The target is a bacterial DUF4325 domain-containing protein, possibly just one domain of it. Its binding site is mostly helical, with a short stretch of loop, and it faces the second and third helices of a 90-residue minibinder. All structures and binding outcomes here are computed, not measured.

Target sequence: MKIVIKDTFSKDYITREAGEKLRNMIIQSNEVLTIDFSNTKIASTSFFDEAFAKLSDEKIQKKWKDFICIININELDKKLLIQITKNRNVDLF

Starting binder: HKKEKKKKFKKYAKKLAKKLAKLFIKLAKKEKDKEKKKDIMMDVLDIFLFELYKYIDENIEEEDHEEFKMIAFAILVPLNNFMNAYIANQ

Backbone model:
Amino acid sequence: MKIVIKDTFSKDYITREAGEKLRNMIIQSNEVLTIDFSNTKIASTSFFDEAFAKLSDEKIQKKWKDFICIININELDKKLLIQITKNRNVDLF
Amino acid sequence: HKKEKKKKFKKYAKKLAKKLAKLFIKLAKKEKDKEKKKDIMMDVLDIFLFELYKYIDENIEEEDHEEFKMIAFAILVPLNNFMNAYIANQ
């Protein structure tokens, strides 16, 4: 299954609300999710925290790097994502 | 000159990081729950980036924005590590 961030969240993909929605989609999925960051510039700790780092708080725990495939993420956003998820001990790479 | 703009930006960013580190301590001290302390930490990081991106938009040529955003990230890292260490020692 593939989620294209720009298509799914339109202009508001940098909010905590958008991040929470994405986290719920991840939790509800029964299959590997490919999350495509094409044409986005997130540059937001809040979105990455809500969407990915807070997976640490969910009842269902998985090896998230085996279920989440992140593609087309720019260098800055990837660095932010790695740092933010590390803050809550979530490993996506 | 670009080198002078980098020096000025770094000085501003480091001053902001120190100010936000103090704000973090003030807010996190009042909060007993470590997970809520992490929420405060993430909000502080968000404020840090927001203020630096505003500075970049107002003062830096568009062709240099990505480079300066990377500098902002480099300064974010020690602020992030400080707040994590603070939480871990509570």

Each swap changes one binder residue and is judged against the best design so far.

## Trial 1: L45F

Binder L45, on helix 2, rests against target T45. What happens with a larger, aromatic side chain?

The swap is expected to hurt. Phenylalanine still meets T45, but binder M42 loses contact with target N87. The ring may fit this spot less comfortably and disturb its neighbors.

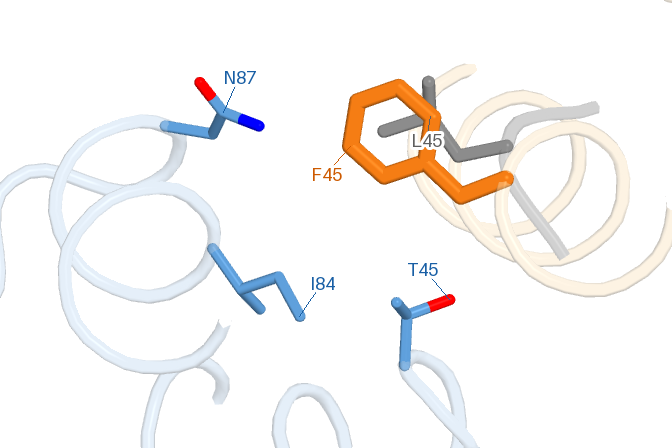
L45F near target T45, I84 and N87, with the old side chain gray, the new one orange and target residues blue. Here and below, any dashes link polar atoms that lie close in one sampled model; the description keeps to bonds found in a majority of the models.

## Trial 2: F73S

On helix 3, binder F73 lies against target L76, K79 and L80. How does a small serine fare there?

It is expected to hurt badly. Serine only grazes L76, and is probably too short to cover the patch formed by the two leucines and the lysine's carbon chain.

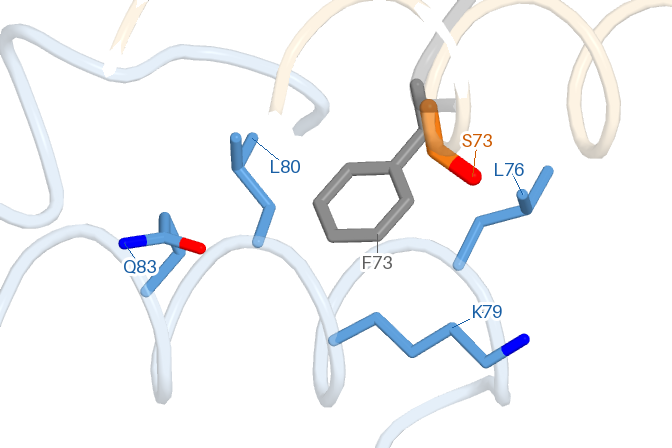
F73S with target L76, K79, L80 and Q83.

## Trial 3: D43N

Binder D43, on helix 2, forms a salt bridge with target R16. Does removing its charge matter?

Little change is expected. Asparagine hardly reaches R16, and binder M42 and L45 each lose a contact with target T45. However, binder D46 now pairs with R16, which may compensate.

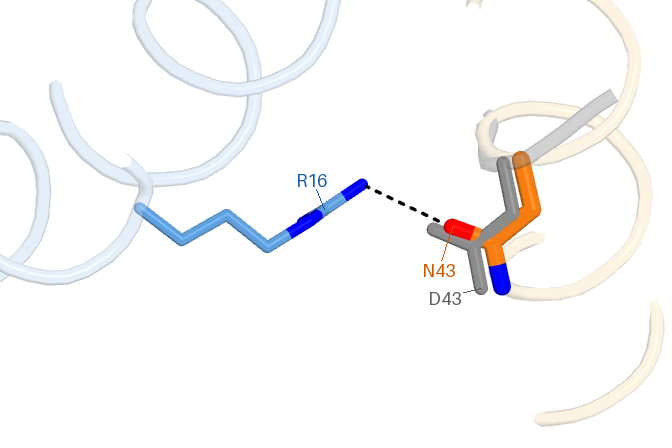
D43N beside target R16.

## Trial 4: M42R

Binder M42, on helix 2, touches target D49, I84 and N87, and its backbone hydrogen-bonds to target T45. What does arginine do here?

Arginine is expected to hurt. It keeps the backbone bond, touches target S46 and forms salt bridges with target D49 and E50. But it leaves I84 and N87 and approaches the positive target residues R16 and K54. Lost packing and repulsion probably outweigh the new pairs.

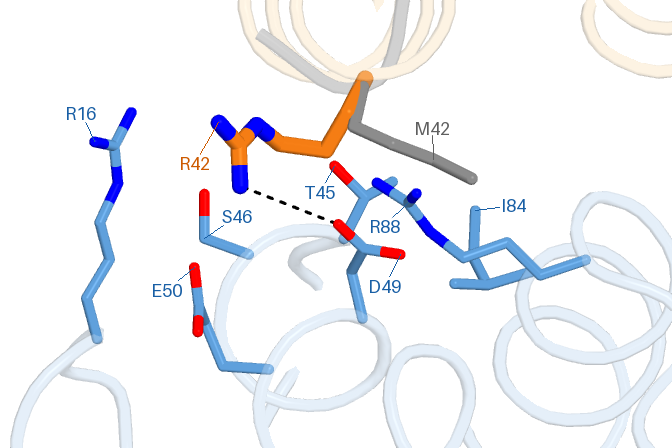
M42R among target R16, T45, S46, D49, E50, I84 and R88.

## Trial 5: E35L

Binder E35, on helix 2, pairs with target R88 while lying near the like-charged target D57. How does leucine compare?

The swap is expected to be about neutral. Leucine makes no lasting target contact, so an attraction and a repulsion vanish together and may cancel. Elsewhere, binder Y53 gains a hydrogen bond to the backbone of target A43, while binder M42 and L45 each lose a contact with target T45.

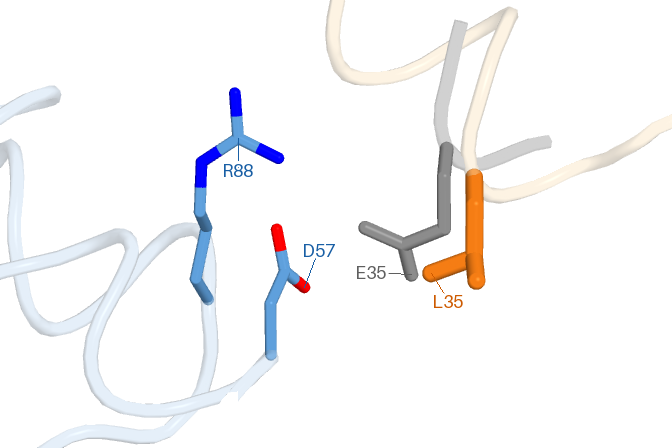
E35L with target D57 and R88.

## Trial 6: K69R

Binder K69, on helix 3, leans on target L76. What comes of trading one positive side chain for another?

No real difference is expected. Arginine also lies against L76, though it comes near the positive target K41. Either long side chain seems able to supply the contact.

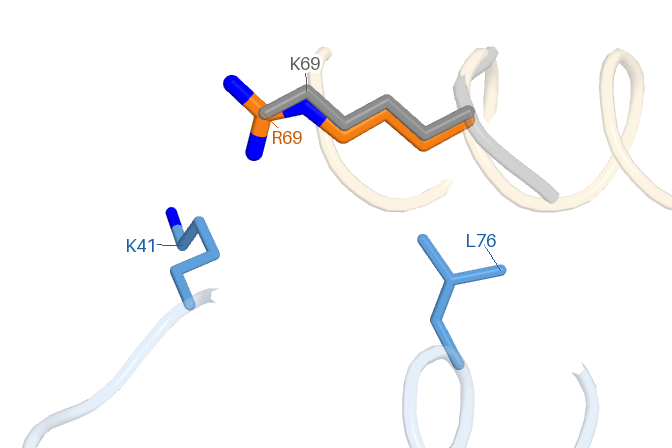
K69R near target K41 and L76.

## Trial 7: E35Q

Binder E35 still sits between target R88, its salt-bridge partner, and target D57. What if it becomes an uncharged amide?

This is expected to make little difference. Glutamine hydrogen-bonds to R88 and removes the like-charge pairing with D57. Taken with the leucine result, this suggests the charge brings little net benefit.

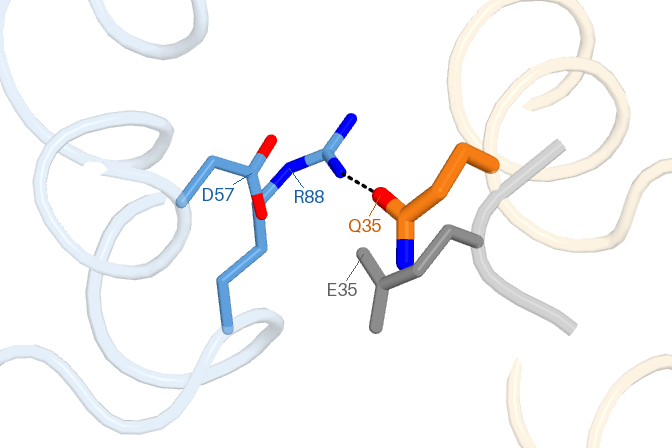
E35Q with target D57 and R88.

## Trial 8: F73Q

Binder F73 covers target L76, K79 and L80. How does glutamine do in its place?

Predicted binding stays about level. Glutamine touches L76 and hydrogen-bonds to its backbone, while binder M70 loses contact with target K79. Unlike serine, glutamine reaches well across the gap, and its hydrogen bond may offset the lost packing.

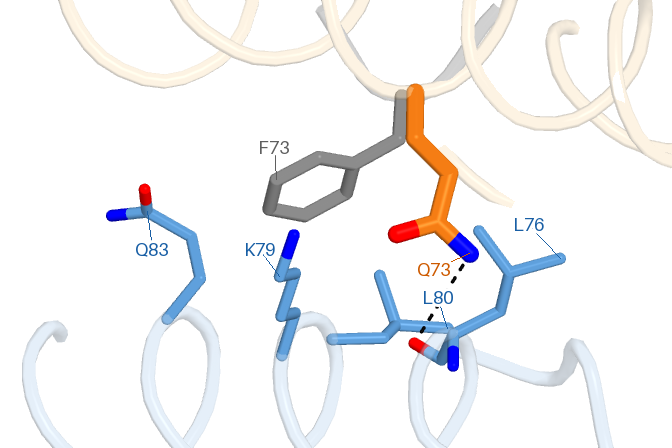
F73Q with target L76, K79, L80 and Q83.

## Trial 9: F73D

The patch under binder F73 includes the positive target K79 alongside L76 and L80. What does aspartate make of it?

The swap is expected to hurt severely. Aspartate only brushes L76 and K79 and forms no salt bridge. Binder M70 also loses K79, and binder K69 comes near target K41. A short, charged group probably leaves the patch uncovered and is costly to shield from water.

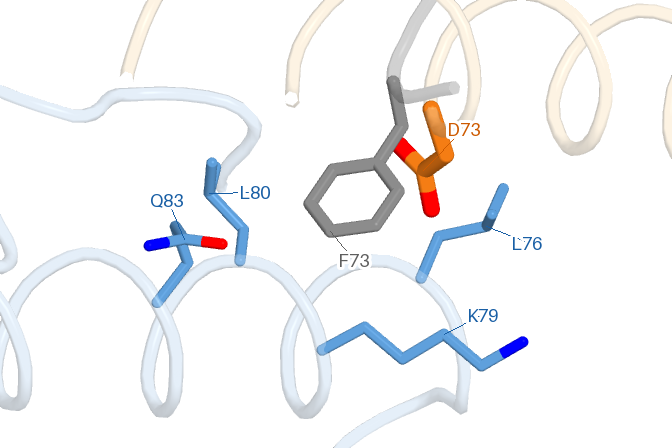
F73D with target L76, K79, L80 and Q83.

## Trial 10: F73L

What if binder F73, against target L76, K79 and L80, becomes a smaller hydrophobic residue?

Leucine is expected to help, and it is carried forward in the best design so far. It nestles against K79 and L80. On helix 2, binder D39 gains a salt bridge with target R16, and binder M42 now touches target T45 but leaves N87. Leucine may cover the patch while letting the helices settle more favorably.

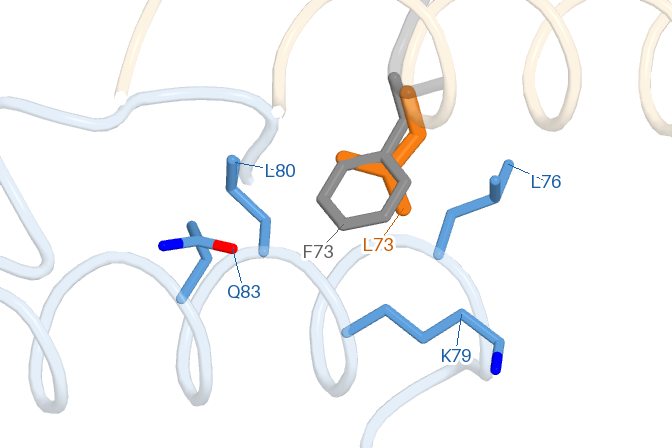
F73L with target L76, K79, L80 and Q83.

## Trial 11: L45S

Binder L45 still rests on target T45. What is the effect of shrinking it to serine?

The change is expected to hurt a great deal. Serine also touches T45, so the contacts alone do not explain the drop. Since phenylalanine fell short too, the position may need nonpolar bulk of about leucine's size and shape.

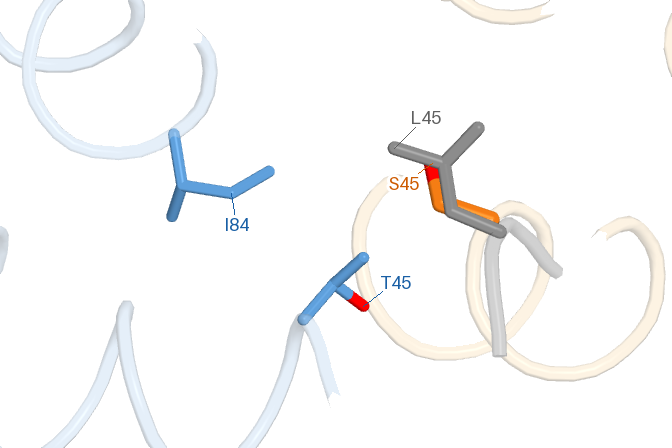
L45S near target T45 and I84.

## Trial 12: D46Y

Binder D46, on helix 2, touches target S44 and T45 and hydrogen-bonds to both the backbone and side chains of target T45 and S46. How does tyrosine fare?

Tyrosine is expected to hurt. It keeps the S44 contact, but the network shrinks to a bond from its own backbone to T45. Binder M42 also shifts its packing from target T45 to N87. A compact carboxylate can accept several hydrogen bonds at the start of a helix, which the bulky ring probably cannot match.

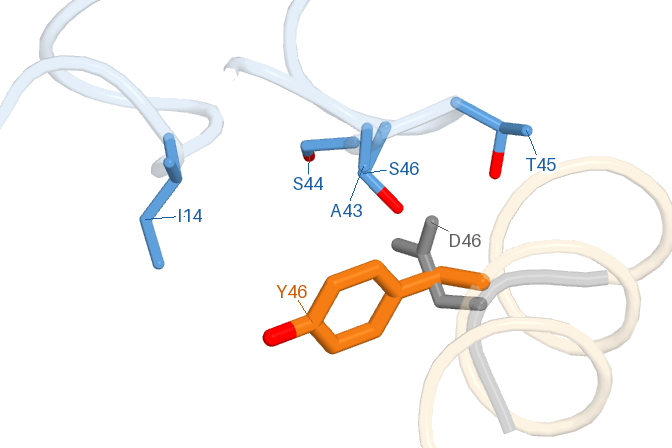
D46Y with target I14, A43, S44, T45 and S46.

## Trial 13: K38R

Binder K38, on helix 2, now lies against target R88, although both are positive. What does arginine change?

It is expected to help, so K38R joins F73L in the best design so far. Arginine stays near R88 without packing against it, and binder N84 loses its hydrogen bond to target N87. These contacts do not explain the gain.

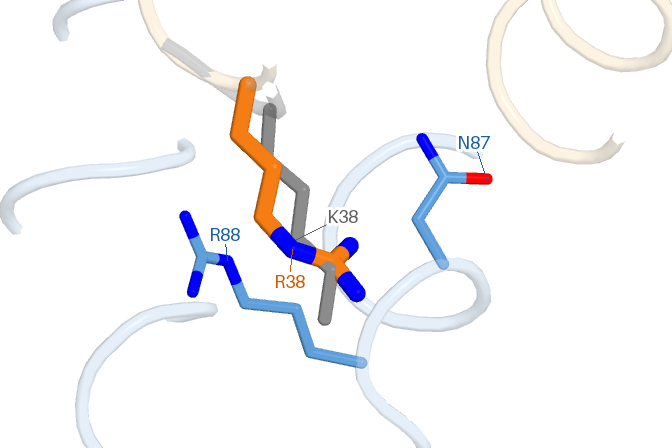
K38R near target N87 and R88.

## Trial 14: N84V

Binder N84, on helix 3, now touches target N87 without a hydrogen bond. How does valine compare?

The swap is expected to neither help nor hurt. Valine makes the same contact, which suggests the amide is dispensable here.

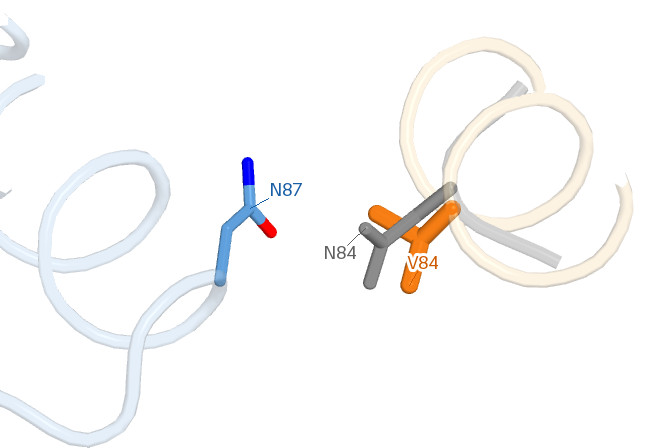
N84V beside target N87.

## Trial 15: E67D

Binder E67, on helix 3, has no lasting contact with the target. Does shortening it have any effect?

Essentially none is expected. Aspartate keeps the charge and also stays clear of the target, so the interface is probably unaffected.

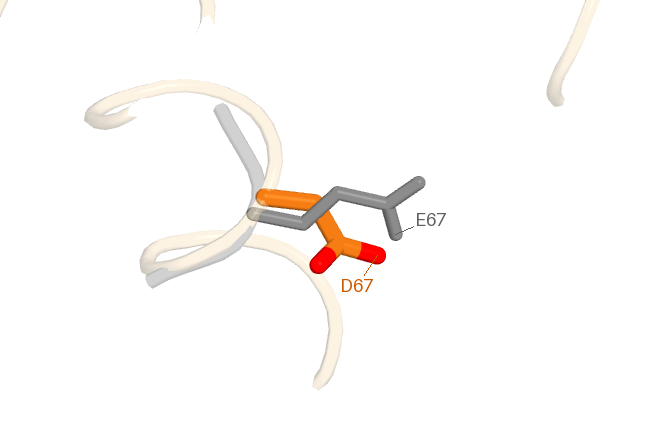
E67D, with no target residue close enough to draw.

## Trial 16: F48Y

Binder F48, on helix 2, does not consistently touch the target. What does adding a hydroxyl do?

The design is expected to bind about as well as before. Tyrosine finds no steady partner on the target either, which likely explains the level result.

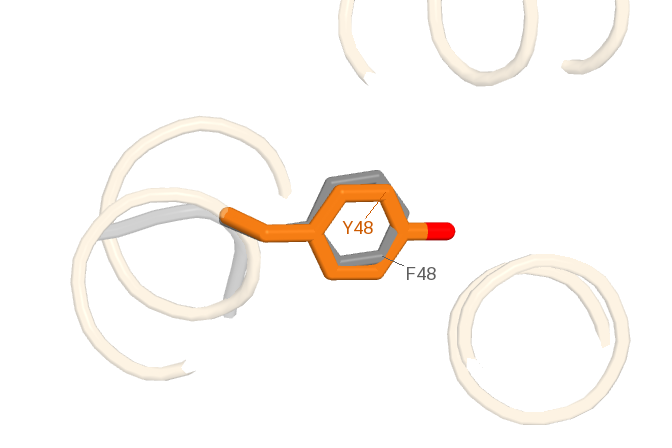
F48Y, with no target residue near enough to show.

## The final design

The best design overall carries K38R and F73L. It is predicted to bind far better than the starting binder, and its interface is modelled with confidence.

Final binder: HKKEKKKKFKKYAKKLAKKLAKLFIKLAKKEKDKEKKRDIMMDVLDIFLFELYKYIDENIEEEDHEEFKMIALAILVPLNNFMNAYIANQ

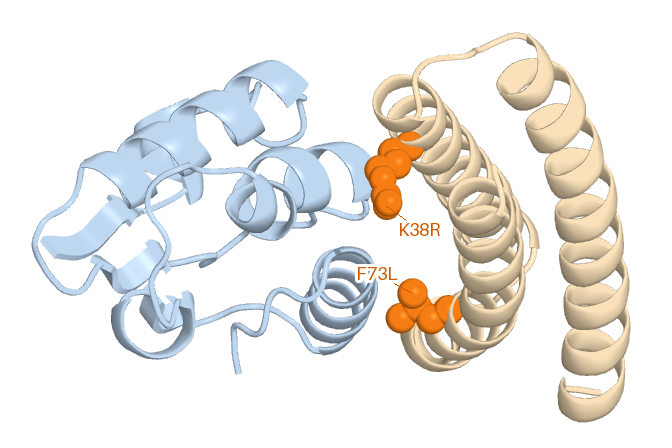
The final complex, with the target pale blue, the binder pale orange and the changed side chains at 38 and 73 as orange spheres.

## What this target wants

On binder helix 2, the predictions favor aspartate at 46 to hydrogen-bond with target T45 and S46, leucine at 45 against target T45, and methionine at 42 between target T45, D49 and I84. Arginine is preferred to lysine at binder position 38, for reasons that remain unclear.

On helix 3, they favor a side chain at 73 that reaches the patch of target L76, K79 and L80. Leucine does best among those tried, with phenylalanine and glutamine behind it. Binder positions 35, 43, 48, 67, 69 and 84 tolerate the swaps tested.

The predictions argue against short polar or acidic residues at binder position 73, serine or phenylalanine at 45, tyrosine at 46, and arginine at 42, even though that arginine adds salt bridges.